The target is adenine phosphoribosyltransferase, a purine salvage enzyme that converts adenine to AMP. The site comprises an exposed β-strand, the proline-containing loop that precedes it, and an adjoining surface of mixed hydrophobic and charged residues.

Target sequence: MTINFKDYIASVQDYPEPGIIFRDISPLMADGKAYAAATDEIAAYAQDKGVEMIVGPEARGFIVGCPVAYKLGIGFAPARKKGKLPRPTVKASYDLEYGEATLYLHKDAIKPGQRVLVCDDLLATGGTIAATIRLVEQLGGIVVGTAFLIELSDLHGRDKIKDYDMFTLMSYTGA

The starting design is a 63-residue minibinder whose first strand pairs with the exposed target strand.

Starting sequence: MVFLELWNERFARDIYAYLEREGYDFGFIKAERRGRAVYVFWVALSSDIPALIRFIRRAYQAQ

Predicted starting complex, target first:
Amino acid sequence: MTINFKDYIASVQDYPEPGIIFRDISPLMADGKAYAAATDEIAAYAQDKGVEMIVGPEARGFIVGCPVAYKLGIGFAPARKKGKLPRPTVKASYDLEYGEATLYLHKDAIKPGQRVLVCDDLLATGGTIAATIRLVEQLGGIVVGTAFLIELSDLHGRDKIKDYDMFTLMSYTGA
Amino acid sequence: MVFLELWNERFARDIYAYLEREGYDFGFIKAERRGRAVYVFWVALSSDIPALIRFIRRAYQAQ
Repeated sequence: MTINFKDYIASVQDYPEPGIIFRDISPLMADGKAYAAATDEIAAYAQDKGVEMIVGPEARGFIVGCPVAYKLGIGFAPARKKGKLPRPTVKASYDLEYGEATLYLHKDAIKPGQRVLVCDDLLATGGTIAATIRLVEQLGGIVVGTAFLIELSDLHGRDKIKDYDMFTLMSYTGA
Repeated sequence: MVFLELWNERFARDIYAYLEREGYDFGFIKAERRGRAVYVFWVALSSDIPALIRFIRRAYQAQ
């Protein structure tokens, strides 16, 4: 029996007010069987790609990457905002509507030639994940795949990472 | 995580200012869908989501 993961996302049109779409992924994480199944799918993808290390950006890439790393018995390294990592780092920036964001990764997080999965919970326009990929590559890692719980497909984040393999658990088109 | 997708720029600016002022752990993007600007927020579940909902309702009523 195949789990329909969208059944575990609370999606409400015009909530809390008209003109807003509200989506909550907490039911997916709260159901132990559904969360395990979601993790298992990404772990299988990662295993098929020979992944040796997982990198995920804050704030929510950790909820995807850490369970997968645990399942596979491999490591996880966080990409974090300025000031959150205590040891020497590399950085990569990407554009925001109201400025610029920068992500950091410890210099010792990735070994040259290491096969890396980059993951996040949401793929929107791809800026965060593209920056995360650049961090891995600065350290000599090989990004063999990318994985997401949710893709907002009409924001075309796939285009920003078109040179990389991609796994998505579920996709939403916007209004 | 919770997602908010909306199309009203002023409303999005009010939500952004609130999230920033109150110290929420959130992300934000302005993007384009079929020639129309869309504003997407994603807010960590560790944040006070009920307070955010109350703010959105107040801001909407104040328009």

All structures and binding outcomes described here are computational predictions, and none is an experimental measurement. Each variant is made from, and compared with, the best design so far, called the incumbent.

## Variant 1: phenylalanine 3 to leucine

Following the change of phenylalanine 3 to leucine, predicted binding is enhanced, and the variant becomes the incumbent. In the binder's first strand, both residues form a backbone hydrogen bond with target Arg23 and rest against Arg23 and Leu122. Leucine touches target Leu152 in place of Ile150, which suggests that a smaller, branched side chain fits this hydrophobic patch more comfortably.

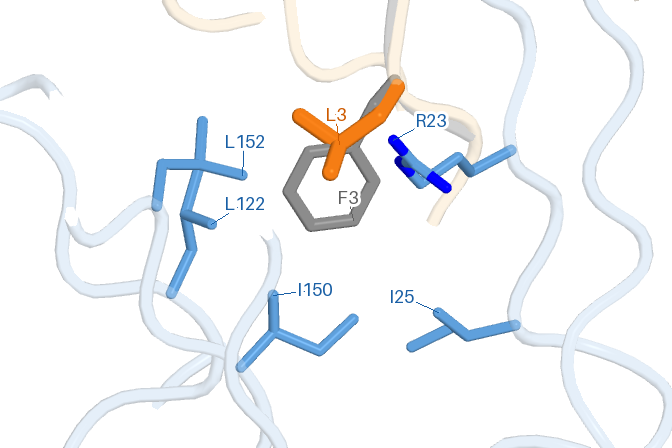
Phenylalanine 3 (gray) to leucine (orange), with target Arg23, Leu122, Ile150 and Leu152 in blue. In every panel, a dashed line is a polar contact in that particular model; some don't hold up in repeat predictions, and the text doesn't count them.

## Variant 2: arginine 33 to methionine

Changing arginine 33 to methionine gives a loss of predicted affinity. In the second strand, the arginine forms a salt bridge with target Asp154. Methionine touches Asp154, Leu155 and Gly174 but carries no charge, and its wider contact apparently does not replace the ion pair.

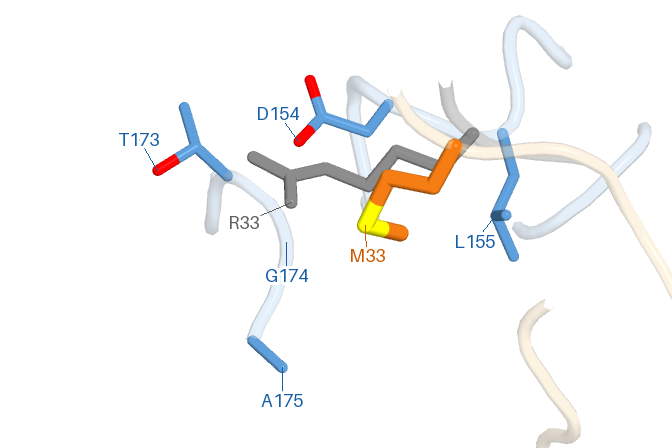
Arginine 33 to methionine, beside target Asp154, Leu155 and Gly174.

## Variant 3: tryptophan 42 to serine

The tryptophan 42 to serine variant is modelled as a better binder than the incumbent and replaces it. Tryptophan, in the third strand, lies against target Arg60 and Leu122, whereas serine hydrogen-bonds to Arg60. Binder Met1, Leu4 and Ala44 gain contacts with target Ile150, Ile20 and Arg60, respectively, so removing the bulky ring may let the surfaces settle together.

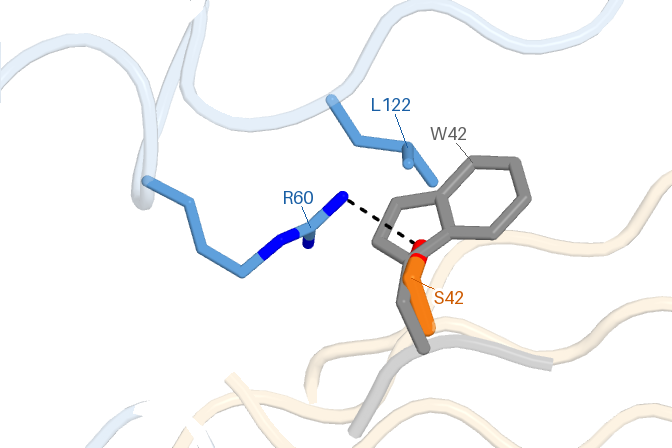
Tryptophan 42 to serine, with target Arg60 and Leu122.

## Variant 4: arginine 57 to tyrosine

For arginine 57 to tyrosine, the predicted consequence is weaker complex formation. The arginine, in the second helix, lies along target Pro16 and Glu17, while tyrosine retains only Glu17. Binder Ala44 also loses touch with target Arg60. A flexible side chain may follow the target loop better than a rigid ring.

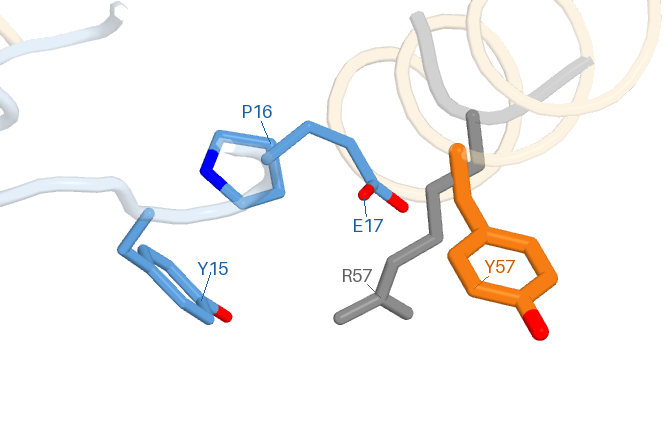
Arginine 57 to tyrosine, near target Tyr15, Pro16 and Glu17.

## Variant 5: leucine 4 to aspartate

After leucine 4 is changed to aspartate, predicted binding is greatly reduced. Leucine covers target Ile20 and Phe22 from the first strand. Aspartate gives up both and makes a backbone hydrogen bond with Ile21, while binder Met1 loses its hydrogen bond to target Ile25 and its contacts with Ile25 and Asp121. A charge on this nonpolar surface probably disturbs the strand pairing.

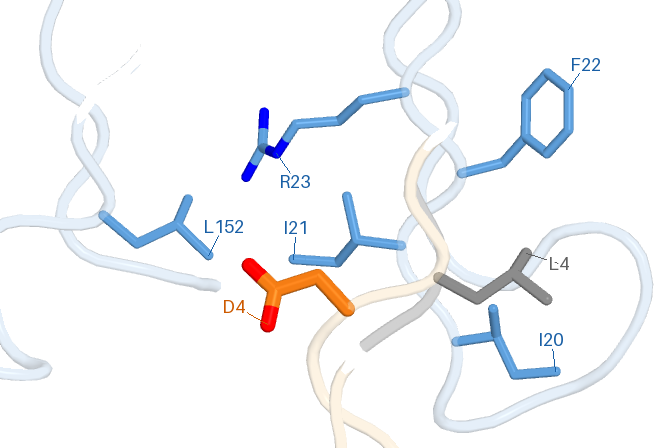
Leucine 4 to aspartate, alongside target Ile20, Ile21 and Phe22.

## Variant 6: phenylalanine 11 to leucine, glycine 27 to glutamate

Changing phenylalanine 11 to leucine and glycine 27 to glutamate yields a gain in predicted affinity, and both changes are carried forward. In the first helix, leucine only grazes target Ile20, against which phenylalanine rests. In the second strand, glutamate forms a salt bridge with target Arg60, which glycine scarcely reaches. The ion pair is a plausible contributor, but the two changes are not tested separately.

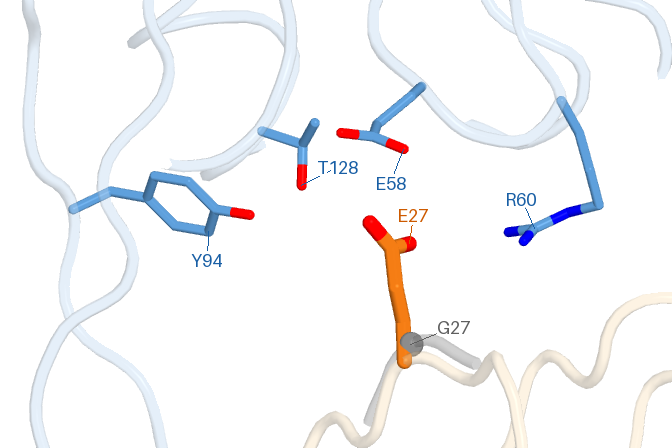
Glycine 27 to glutamate, among target Glu58, Arg60, Tyr94 and Thr128.

## Variant 7: leucine 4 to lysine, phenylalanine 26 to aspartate

The variant combining leucine 4 to lysine with phenylalanine 26 to aspartate is predicted to be a far worse binder than the incumbent. It cannot be placed reliably on the target, so its contacts are unknown. In the incumbent, Leu4 touches target Phe22, and Phe26 in the second strand has no stable target partner. The new charges could disrupt the interface, the binder's fold, or both.

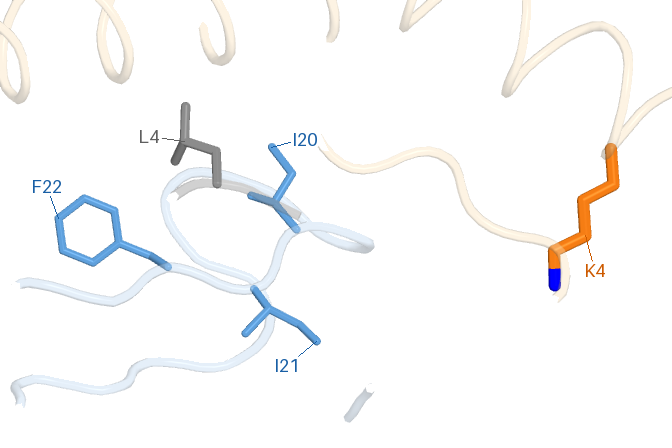
Leucine 4 to lysine, superimposed on the incumbent's pose, with target Ile20, Ile21 and Phe22.

## Variant 8: leucine 6 to glutamine

The computed effect of changing leucine 6 to glutamine is a loss of binding. Both residues contact target Ile20 from the first strand, and binder Glu27 gains a hydrogen bond to target Thr128. No lost contact accounts for the result, although a polar amide is plausibly a poorer partner for isoleucine.

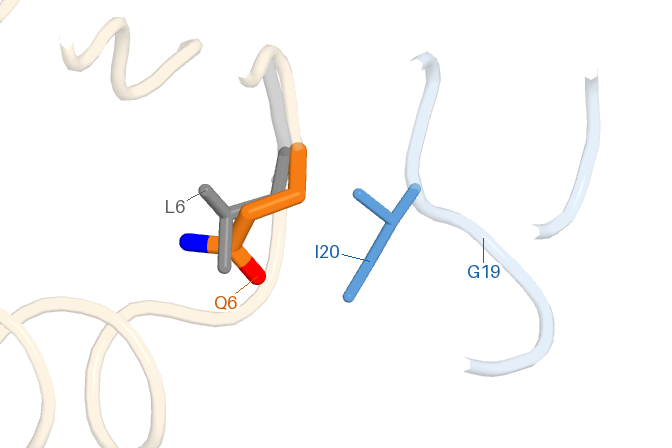
Leucine 6 to glutamine, next to target Gly19 and Ile20.

## Variant 9: aspartate 25 to tyrosine

Following the change of aspartate 25 to tyrosine, predicted binding is essentially unaltered, and the incumbent stays. This loop aspartate only brushes target Ala59 and Lys81, and tyrosine finds no lasting partner, consistent with a peripheral position. A new contact between binder Ile53 and target Phe22 brings no evident benefit.

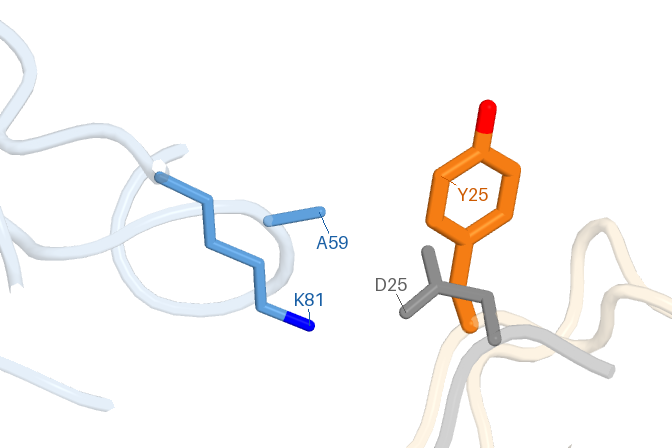
Aspartate 25 to tyrosine, with target Ala59 and Lys81.

## Variant 10: leucine 11 to threonine, glutamate 27 to aspartate

Changing leucine 11 to threonine and glutamate 27 to aspartate lowers predicted affinity. Threonine loses the marginal contact with target Ile20. Aspartate keeps the salt bridge to target Arg60 and adds one to Lys81, while binder Tyr60 gains contact with target Ile20 and a hydrogen bond to the Pro18 backbone. These gains do not explain the decline. Threonine's low helix propensity may contribute, but neither change is isolated.

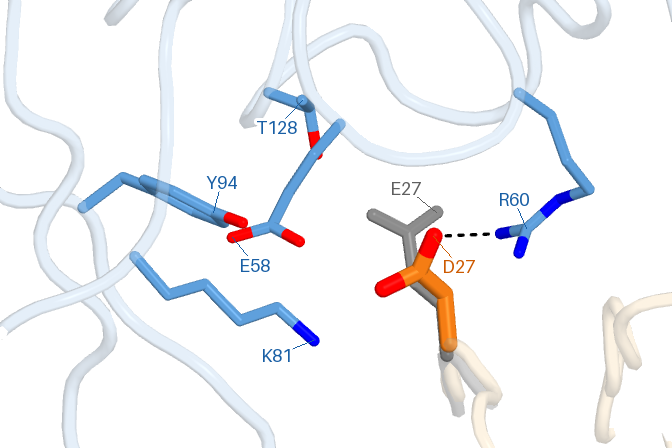
Glutamate 27 to aspartate, near target Glu58, Arg60 and Lys81.

## Variant 11: leucine 3 to asparagine, glutamate 27 to serine

The variant with leucine 3 to asparagine and glutamate 27 to serine is expected to bind much more weakly than the incumbent. Asparagine preserves the backbone hydrogen bond with target Arg23 but loses leucine's packing against Arg23, Leu122 and Leu152. Serine replaces the salt bridge to target Arg60 with a hydrogen bond, and binder Ser42 loses its own bond to that residue. Uncovering the hydrophobic patch is a likely cost, though both changes may matter.

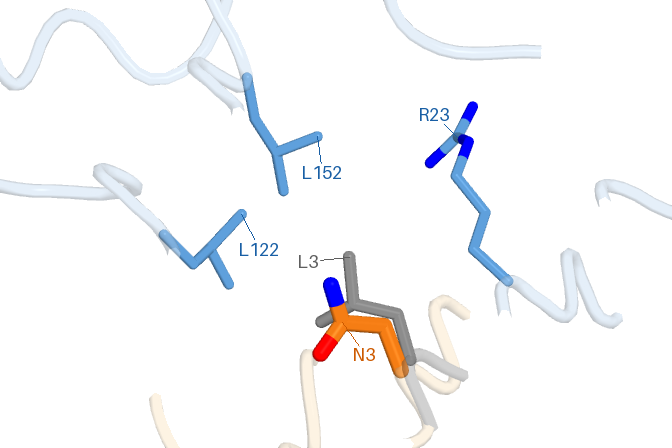
Leucine 3 to asparagine, with target Arg23, Leu122 and Leu152.

## Variant 12: methionine 1 to aspartate, valine 38 to leucine

For methionine 1 to aspartate together with valine 38 to leucine, the predicted consequence is a large loss of binding. The N-terminal methionine nestles among target Ile25, Asp121, Leu122 and Ile150. Aspartate keeps the Ile25 interactions and forms a salt bridge with target Arg60, but loses the other packing and sits near the like charge of Asp121. In the third strand, leucine makes fuller contact with target Leu155 than valine does. Lost packing and repulsion at position 1 could explain the result, although position 38 cannot be excluded.

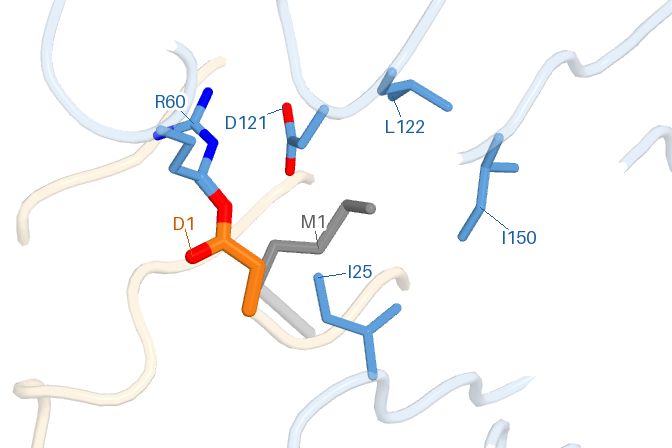
Methionine 1 to aspartate, among target Ile25, Arg60, Asp121, Leu122 and Ile150.

## Variant 13: leucine 6 to tyrosine, glutamate 27 to aspartate

After leucine 6 is changed to tyrosine and glutamate 27 to aspartate, predicted binding is reduced. Tyrosine retains target Ile20 and also reaches Gly19, and aspartate maintains the salt bridge with target Arg60. Side-chain contact with target Ile21 passes from binder Trp7 to Glu5. These modest rearrangements do not identify which change is responsible.

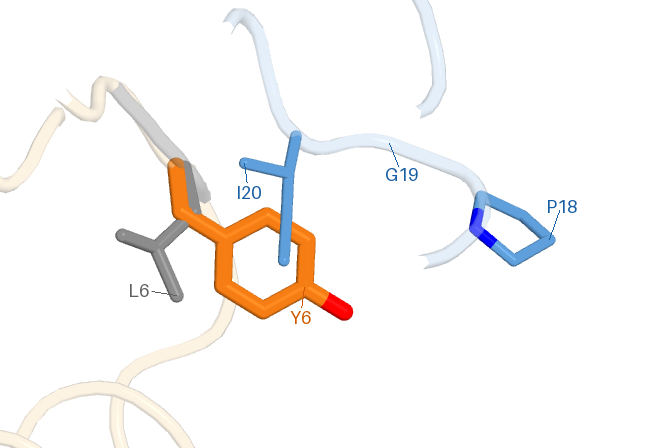
Leucine 6 to tyrosine, beside target Pro18, Gly19 and Ile20.

## Variant 14: glutamate 27 to arginine

Changing glutamate 27 to arginine leaves predicted affinity about level, and the incumbent keeps glutamate. The salt bridge with target Arg60 gives way to contact between like charges, but arginine forms its own salt bridge with target Asp120 and a hydrogen bond to the Glu58 backbone. These effects appear to cancel, suggesting that either charge can find a partner here.

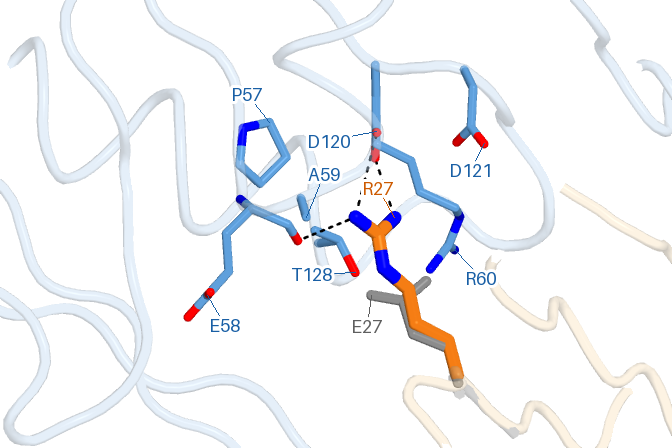
Glutamate 27 to arginine, with target Glu58, Arg60 and Asp120.

## Variant 15: leucine 3 to proline

The leucine 3 to proline variant is modelled as a far worse binder than the incumbent. Proline retains contact and a backbone hydrogen bond with target Arg23 but no longer reaches Leu122 or Leu152. Binder Val2 separates from target Asp24, and binder Ser42 loses its bond to target Arg60. Proline probably both underfills the hydrophobic patch and strains the paired strand.

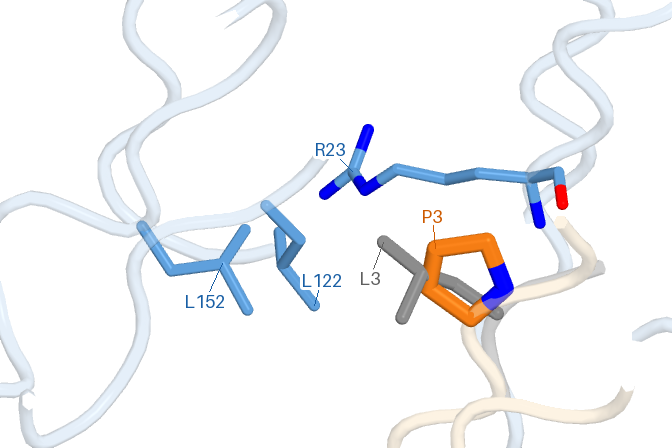
Leucine 3 to proline, with target Arg23, Leu122 and Leu152.

## Variant 16: alanine 31 to leucine

The computed effect of changing alanine 31 to leucine is a large loss in complex formation. Both residues touch target Leu155 from the second strand. Despite some new contacts, the salt bridges from binder Glu5 to target Arg23 and from binder Lys30 to target Glu97 disappear, as does the contact of Glu5 with target Leu152. The larger side chain may act as a wedge that displaces its neighbours.

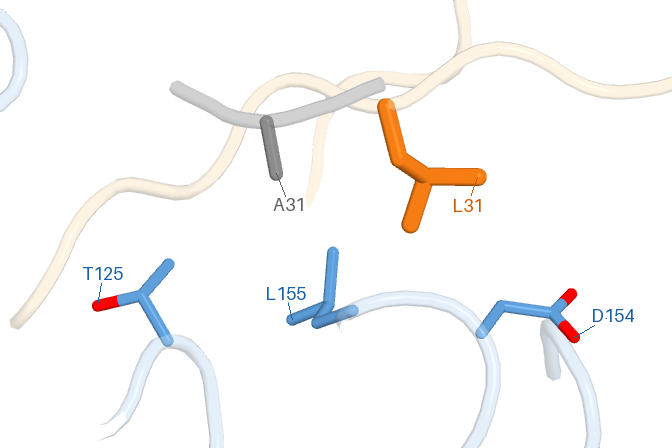
Alanine 31 to leucine, near target Thr125, Asp154 and Leu155.

## Variant 17: leucine 4 to isoleucine

Following the change of leucine 4 to isoleucine, predicted binding is about the same, and leucine is retained. Either isomer rests against target Phe22. New contacts from binder Glu27 to target Thr128 and from binder Ile53 to Phe22 bring no clear advantage. Taken with the aspartate and lysine variants, this suggests that hydrophobicity matters more here than exact branching.

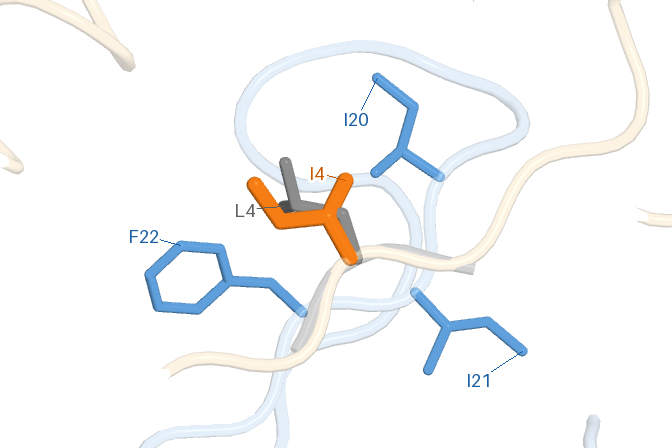
Leucine 4 to isoleucine, alongside target Ile20, Ile21 and Phe22.

## Final design and interface preferences

The best design is variant 6, which carries phenylalanine 3 to leucine, phenylalanine 11 to leucine, glycine 27 to glutamate and tryptophan 42 to serine. Its predicted binding is far better than that of the starting design, and its interface is modelled with confidence.

Final sequence: MVLLELWNERLARDIYAYLEREGYDFEFIKAERRGRAVYVFSVALSSDIPALIRFIRRAYQAQ

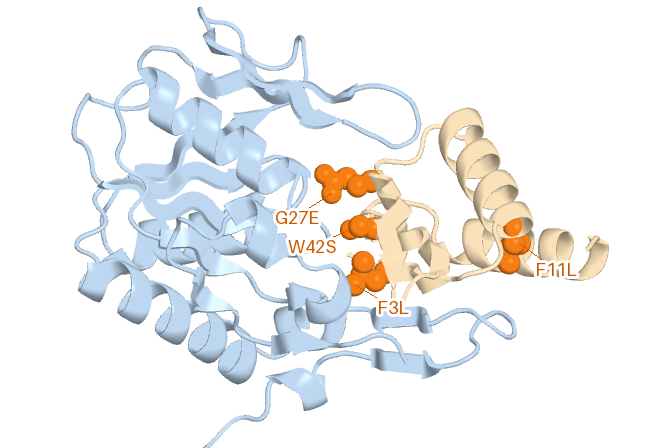
The final complex, with the target in pale blue, the binder in pale orange and the side chains that differ from the start as orange spheres.

The predictions favor a first strand that pairs with the target backbone, with binder residues 1, 3 and 5 bonded to target Ile25, Arg23 and Ile21. Its side chains are best kept largely nonpolar: leucine at 3 against target Leu122 and Leu152, leucine or isoleucine at 4 against Phe22, and leucine at 6 against Ile20. Methionine at 1 also appears suitable, although it is replaced only in a double change.

Elsewhere, they favor small residues where space seems limited, namely alanine at 31 beside target Leu155 and serine at 42 beside target Arg60. Arginine is preferred at 33, for its salt bridge to target Asp154, and at 57, along target Pro16 and Glu17. Position 27 accepts glutamate or arginine, each with a charged partner, and position 25 tolerates aspartate or tyrosine.

The predictions disfavor charged or polar side chains at the hydrophobic positions of the first strand, proline at 3, and added bulk at 31. Extra contacts alone are a poor guide, since several variants gain them while losing predicted affinity.